# Antibody Fv variants against Bacillus cereus UPF0349 protein BC_4937

Target, BC_4937: MIKPLIEFCVGNLASGSQAALEKLEKDPNLDVMEYGCLGYCGICFEGPFALVNGEVVQGATVEELVNNVYEYLDENPMF

Starting Fv, with heavy and light chains each numbered sequentially: VH: EVQLVQSGAEVKKPGESLKISCKGSGYNFAYYSIGWVRQMPGKGLEWMGIIYTFYNVTRYSPSFQGQVTISADKSITTAYLQWSSLKASDTAMYYCARYRRDGNEVDYHWGQGTLVTVSS VL: DIVMTQTPLSSPVTLGQPASISCRSSQSLLDNLGRIRLYWLQQRPGQPPRLLIYEASNRASGVPDRFSGSGAGTDFTLKISRVEAEDVGVYYCMQSVKLPRTFGGGTKVEIK

Here is the predicted structure of the unmutated complex.
């Protein structure tokens, strides 16, 4: 089974999403990667975000972002 | 056939612990989340929290954070809701429910409920 | 938290007549994928809730076609075209666009 891919922008990590990456990295069922700017510069500095299997997921806070990642995966199962 | 079978009614005293169960069958239990919902006598529905079973991750409504523990044991296809110290205000019906999306169709299957009565 | 407001609180209806239940949310229920994360549940007396309508307008499996849902944004409606005795119960709207998931206060449908 291929793991869901969670991608973070380095600029967003520096702006406050680092704690979300650290929480998600602990989950052995996820592939968590970081990249430079991925063309989402408009949202990179607006608040925490990640790509989940290529789709943008945002949150007003780190906690909300992590919640929204799991809600997205629950709504869009790979199984 | 999908079933969520909950443990039987409980009568407890304040300060006692309790763990109620929700056993899923008829589907792959490990793949789908289980949510818990409280209904106080004569009142509406309140979402308590969810376990994302595949990931073993729990999330709680702020109103229930620190008040209850949600967990699951995949090997016996069972989710749990537990209190370390019950209060009279915990008297309610408790439901488990399973959400599943299958393409464009959604199923939201509910257990039969567990009545918890907490009184001196 | 997203507040869900249902009206009316009680809907006594003559058998065979229509019923209409309103649900309003404090925020849009549209998610990033274009889905309207609004659900209608029915709770008959003494029974657990059951899903009637998902994503505002889709009937769940086994739900009679006299039930229909509509709405977008923040305003949603559940209609029962001809109320039958078995439709007595409490109806709840629920949103799942943000945690915590939240329910409306319920609308009691009863035969007068």
């Amino acid at each position: 089974m291929i793991k869901p891919l969670i991608e973070f922008c380095v600029g967003n990590l520096a702006s406050g999403s680092q704690a979300a990456l650290e929480k998600l990295e602990k989950d052995p069922n996820l592939d968590v990667m970081e990249y430079g700017c991925l063309g989402y510069c408009g949202i990179c500095f607006e608040g925490p975000f990640a790509l989940v299997n290529g789709e943008v997921v945002q949150g007003a806070t780190v906690e909300e972002l992590v919640n929204n990642v799991y809600e997205y995966l629950d709504e869009n199962p790979m199984f | 056939e999908v079933q969520l079978v909950q443990s039987g009614a409980e009568v407890k005293k304040p300060g006692e612990s309790l763990k109620i169960s929700c056993k899923g069958s008829g589907y792959n239990f490990a793949y789908y989340s289980i949510g818990w919902v409280r209904q106080m006598p004569g009142k509406g529905l309140e979402w308590m929290g969810i376990i994302y079973t595949f990931y073993n991750v729990t999330r709680y409504s702020p109103s229930f954070q620190g008040q209850v523990t949600i967990s699951a044991d995949k090997s016996i296809t069972t989710a749990y809701l537990q209190w370390s110290s019950l209060k009279a205000s915990d008297t309610a019906m408790y439901y488990c429910a399973r959400y599943r999306r299958d393409g464009n169709e959604v199923d939201y299957h509910w257990g039969q409920g567990t009545l918890v009565t907490v009184s001196s | 938290d997203i507040v869900m407001t249902q009206t009316p609180l009680s809907s006594p209806v003559t058998l065979g007549q229509p019923a209409s239940i309103s649900c309003r949310s404090s925020q849009s229920l549209l998610d990033n994928l274009g889905r309207i994360r609004l659900y209608w549940l029915q709770q008959r007396p003494g029974q657990p809730p059951r899903l009637l309508i998902y994503e505002a307008s889709n009937r769940a499996s086994g739900v009679p076609d006299r039930f229909s849902g509509s709405g977008a944004g923040t305003d949603f409606t559940l209609k029962i075209s001809r109320v039958e005795a078995e439709d007595v119960g409490v109806y709840y709207c629920m949103q799942s666009v943000k945690l915590p998931r939240t329910f409306g206060g319920g609308t009691k449908v009863e035969i007068k």

All structures and binding outcomes described here were predicted computationally, and none was measured.

## Heavy-chain CDR-H1 and CDR-H2, and the contacts around target E71

Heavy-chain Y31Q, in CDR-H1, was predicted to improve binding and was carried forward. The tyrosine had rested against the target's terminal residues, M1 and F79. Glutamine gave up M1 but stayed against F79 and hydrogen-bonded to its backbone, which may have anchored the C-terminus better than packing alone.

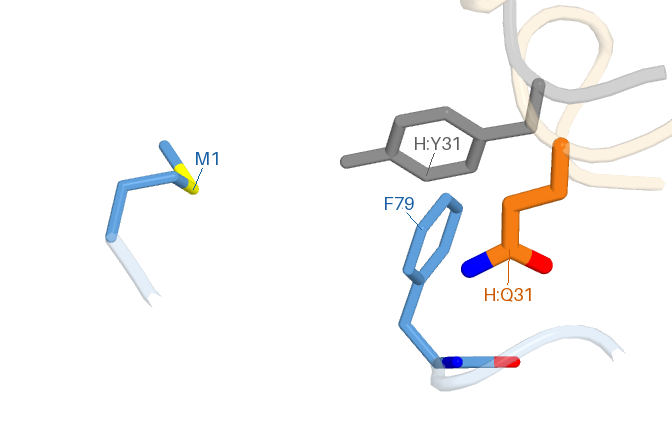
Heavy-chain Y31Q beside target M1 and F79, with the old side chain in gray, the new one in orange and target residues in blue. Dashes in these pictures mark polar contacts in a single prediction; only those that persist from model to model count as bonds in the text.

Heavy-chain Y52K, in CDR-H2, was predicted to impair binding severely and was discarded. Y52 had lain against target helix residues Y70, E71 and D74 and hydrogen-bonded to E71. The lysine variant could not be placed reliably on the target, suggesting that a positive charge was no substitute for the ring, even beside acidic residues.

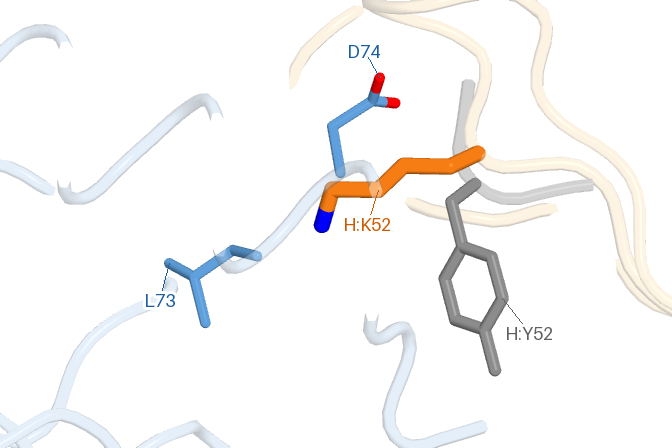
Heavy-chain Y52K near target L73 and D74, with the old binder superimposed on the new pose.

A large loss of binding was also predicted for light-chain R101Y, in CDR-L3, so arginine stayed. It had formed a salt bridge with target E71, which neutral tyrosine could not reproduce, and the variant had no dependable binding mode.

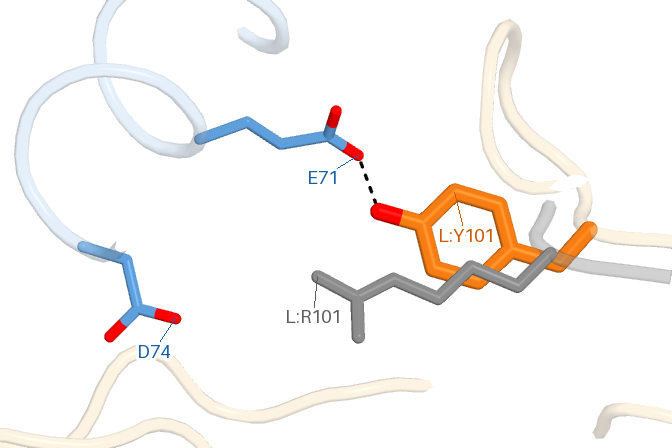
Light-chain R101Y with target E71 and D74.

Heavy-chain Y52L was predicted to impair binding and was not kept. Leucine still touched target Y70 and D74 but lost both the packing and the hydrogen bond with E71. Among other shifts, heavy-chain S33 lost its backbone hydrogen bond to target D74. An aliphatic side chain apparently did only part of the tyrosine's job.

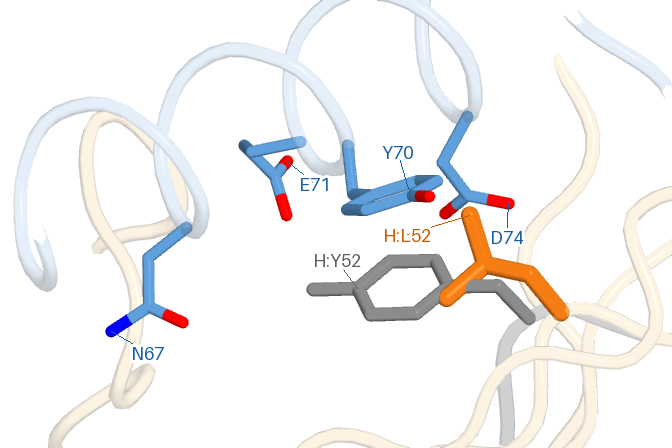
Heavy-chain Y52L with target N67, Y70, E71 and D74.

The CDR-H2 swap heavy-chain V57L impaired predicted binding and was dropped. Either residue contacted target Y70, but with leucine, heavy-chain Y55 no longer met target L30 and heavy-chain R101 no longer packed against target E75. The extra bulk may have disturbed the seating of the Fv.

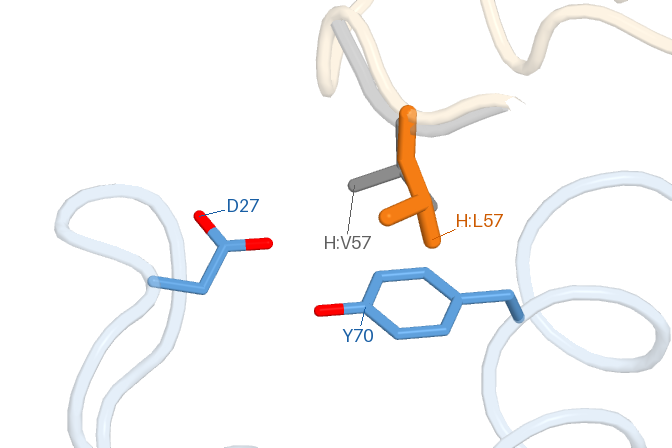
Heavy-chain V57L with target D27 and Y70.

## Light-chain CDR-L1 and CDR-L3

Light-chain L33K, in CDR-L1, left predicted binding essentially unchanged and was not adopted. Lysine leaned on target Y72 as leucine had, presumably through its hydrocarbon stem, and its charge found no steady partner.

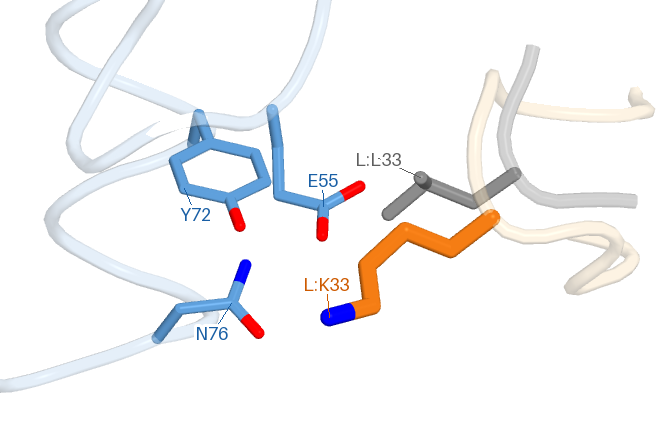
Light-chain L33K with target E55, Y72 and N76.

Light-chain R101G was predicted to impair binding greatly and was rejected. Removing the side chain eliminated its salt bridge to target E71 and left the complex uncertain. Since a large ring and no side chain fared alike, the missing charge pair was the likeliest common cause.

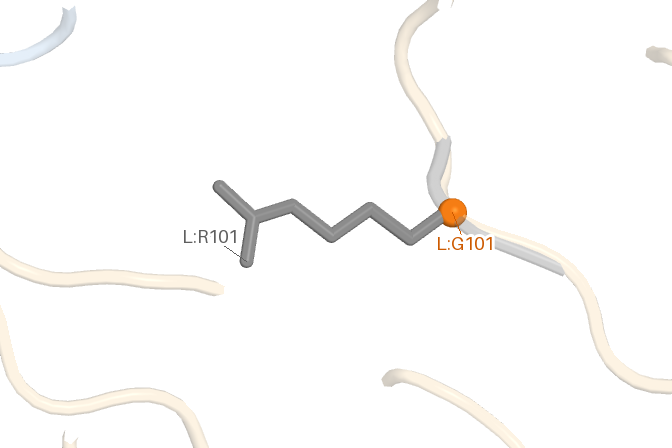
Light-chain R101G, with the old binder superimposed on the new pose and no target residue near enough to draw.

Predicted binding fell sharply with light-chain L99K, in CDR-L3, and leucine was retained. It had nestled against target N67 and E71, whereas the lysine variant yielded no trustworthy arrangement. This spot probably suited a compact nonpolar group, despite its polar surroundings.

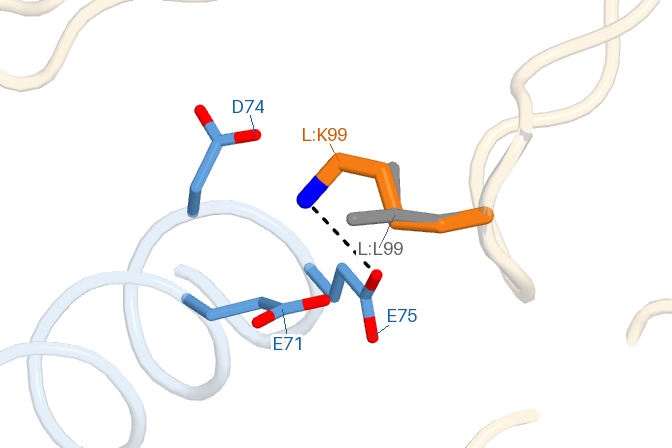
Light-chain L99K near target E71, D74 and E75, with the old binder superimposed on the new pose.

Light-chain L33R was predicted to improve binding and joined heavy-chain Y31Q in the best design so far. Arginine preserved the contact with target Y72 and added a salt bridge to target E55, on a strand. Its longer reach and broad guanidinium group may explain why it formed a pair that lysine had not. The gain came even though target E75 lost a hydrogen bond from heavy-chain Y99 and a salt bridge from heavy-chain R101.

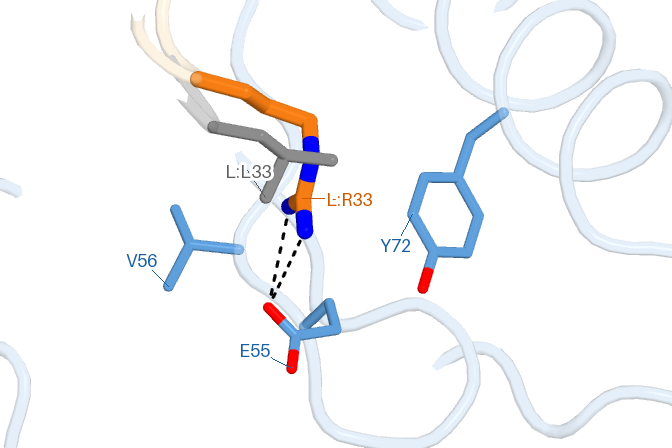
Light-chain L33R with target E55, V56 and Y72.

## CDR-H3 and the loops along the target's last helix and tail

Heavy-chain R100Q, in CDR-H3, made no appreciable difference to predicted binding and was not taken forward. Neither residue engaged the target consistently, so this charge seemed to matter little to the interface.

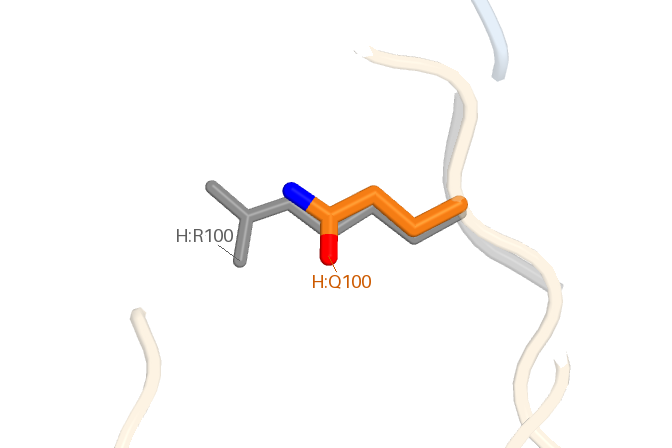
Heavy-chain R100Q, with no target residue near enough to draw.

Light-chain R37H, in CDR-L1, was predicted to impair binding and was set aside. Arginine had formed a salt bridge with target E75, while histidine, shorter and mostly neutral, only grazed it. That loss was a plausible cause, although heavy-chain Q31 also stopped packing against target P77 and F79.

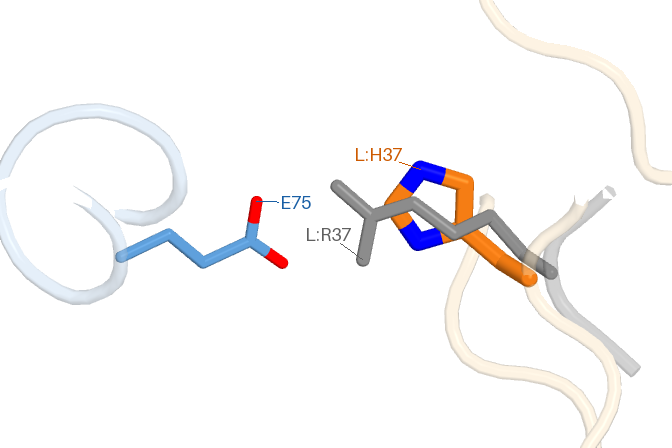
Light-chain R37H with target E75.

The reversion heavy-chain Q31Y impaired predicted binding relative to the best design so far, and glutamine stayed. Glutamine had by then been contacting target P77 and F79, but tyrosine reached only F79. Heavy-chain Y99 and R101 recovered their polar links to target E75, while light-chain K98 lost its salt bridge to target E64. The preference for glutamine thus held in both backgrounds.

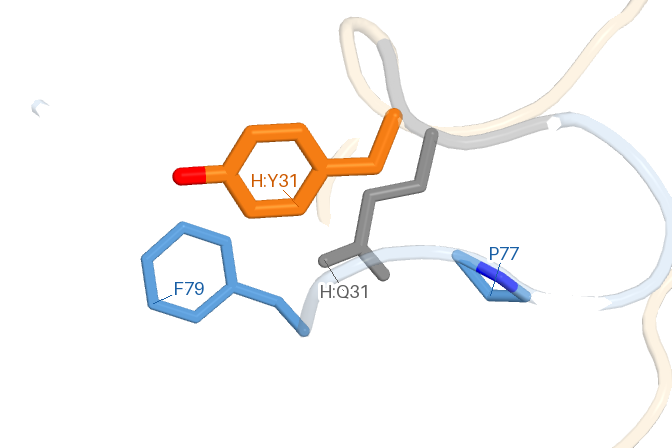
Heavy-chain Q31Y with target P77 and F79.

Weaker binding was predicted for light-chain K98Q, in CDR-L3, which was not kept. Lysine had lain against target E64 and paired with its charge, whereas glutamine scarcely reached it. New heavy-chain contacts with target F79 and N67 apparently did not make up for the salt bridge.

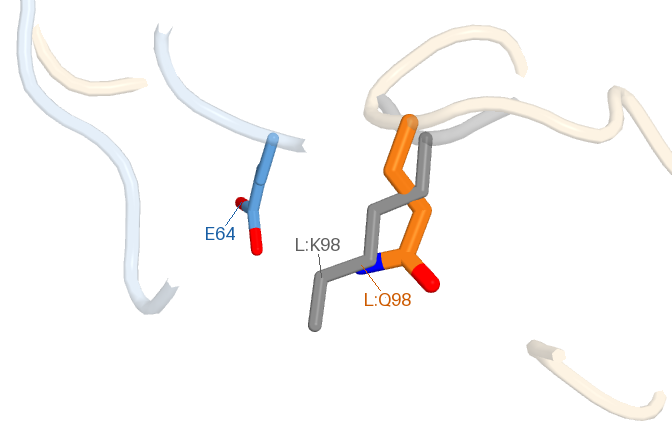
Light-chain K98Q with target E64.

Heavy-chain Y99L, in CDR-H3, was predicted to improve binding, and this variant became the best design so far. Tyrosine had pressed against target E75, while leucine merely brushed D74, so the benefit was probably indirect. Heavy-chain R101 gained a salt bridge to target E71 and heavy-chain Q31 hydrogen-bonded to the target F79 backbone, although light-chain R33 slipped off target Y72. The smaller side chain may have given CDR-H3 room to settle against the acidic helix.

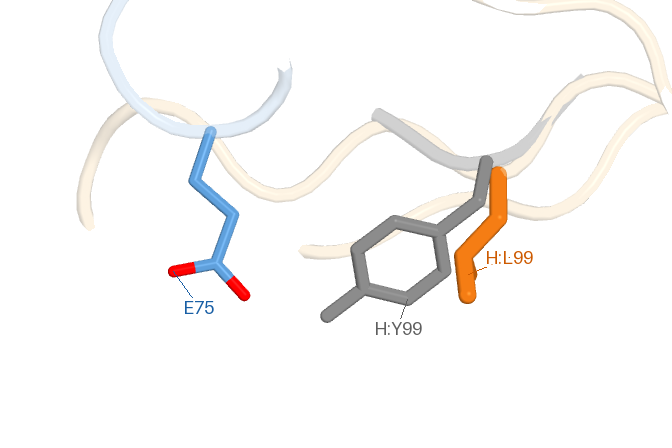
Heavy-chain Y99L with target E75.

## The heavy-chain rim and aromatic patch

Heavy-chain N28D, in CDR-H1, was predicted to impair binding and was discarded. Both residues made only glancing contact with target F79, so the local contacts did not explain the result. Farther away, the salt bridge from heavy-chain R101 to target E71 and the hydrogen bond from light-chain N32 to target Q58 disappeared. Added negative charge may have been unfavorable against this acidic target.

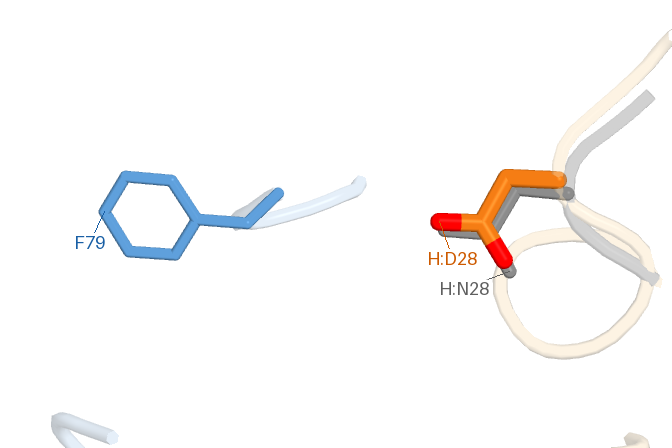
Heavy-chain N28D with target F79.

With heavy-chain Y52W, predicted binding stayed about level, and tyrosine was retained. Tryptophan reproduced the packing against target Y70, E71 and D74 and the hydrogen bond to E71. Taken with the lysine and leucine variants, this pointed to a need for an aromatic ring bearing a hydrogen-bond donor.

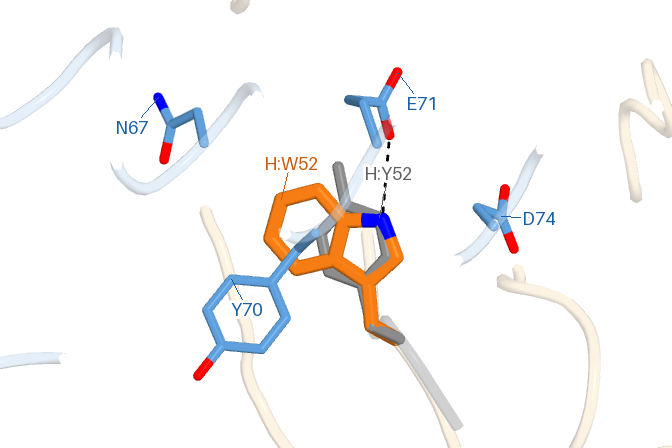
Heavy-chain Y52W with target N67, Y70, E71 and D74.

Heavy-chain Y55N, in CDR-H2, was predicted to impair binding drastically and was rejected. Tyrosine had spanned target loop residues N29 and L30 and helix residues Y70 and L73. With asparagine, no convincing complex emerged, probably because a small polar group could not cover this largely hydrophobic patch.

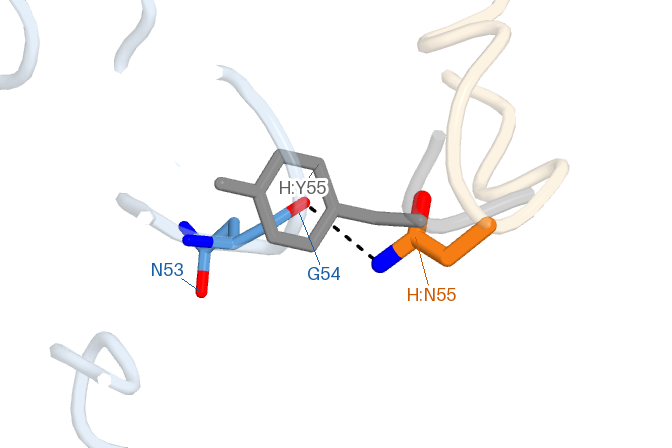
Heavy-chain Y55N near target N53 and G54, with the old binder superimposed on the new pose.

Heavy-chain D102S, in CDR-H3, was predicted to be roughly neutral for binding and was not adopted. Aspartate had touched target P77, and serine instead hydrogen-bonded to the backbone of target E75, seemingly an even exchange.

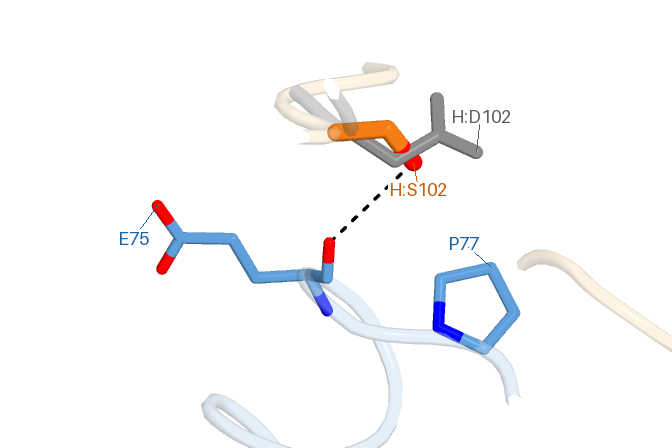
Heavy-chain D102S with target E75 and P77.

## The interface as a whole

The best design overall combined heavy-chain Y31Q+Y99L with light-chain L33R. It was predicted to bind far better than the starting Fv, and its interface was modelled with confidence.

Final Fv: VH: EVQLVQSGAEVKKPGESLKISCKGSGYNFAQYSIGWVRQMPGKGLEWMGIIYTFYNVTRYSPSFQGQVTISADKSITTAYLQWSSLKASDTAMYYCARLRRDGNEVDYHWGQGTLVTVSS VL: DIVMTQTPLSSPVTLGQPASISCRSSQSLLDNRGRIRLYWLQQRPGQPPRLLIYEASNRASGVPDRFSGSGAGTDFTLKISRVEAEDVGVYYCMQSVKLPRTFGGGTKVEIK

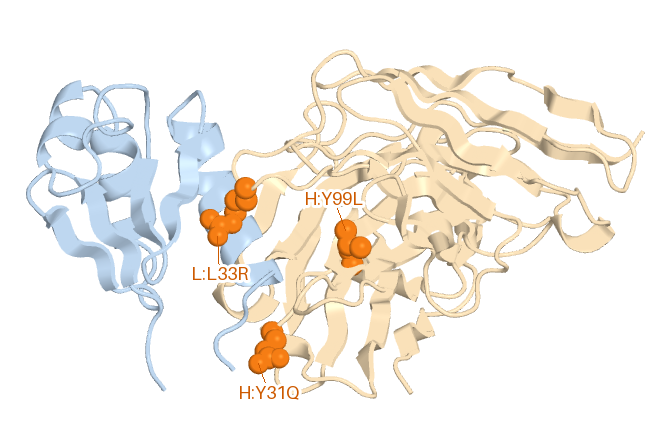
The whole final complex, with the target in pale blue, the binder in pale orange and side chains that differ from the start as orange spheres.

The predictions favored aromatic packing on the target's last helix, surrounded by well-placed positive charges. Heavy-chain position 52 suited tyrosine or tryptophan, and heavy-chain Y55 covered the patch around target L30, Y70 and L73. Compact nonpolar side chains were preferred at heavy-chain V57 and light-chain L99. On the light chain, the favored residues were R101 for target E71, R37 for target E75, K98 for target E64 and R33 for target E55, where lysine brought no gain. On the heavy chain, Q31 suited the target's C-terminus, and L99 appeared to help R101 pair with both target E71 and E75.

The predictions argued against removing those light-chain salt bridges, giving up the rings at heavy-chain 52 and 55, enlarging heavy-chain V57 or placing an acid at heavy-chain 28. Positive charge was not useful everywhere, as lysine at heavy-chain 52 and light-chain 99 showed. It was favored where it could reach a target carboxylate without sacrificing packing on the helix.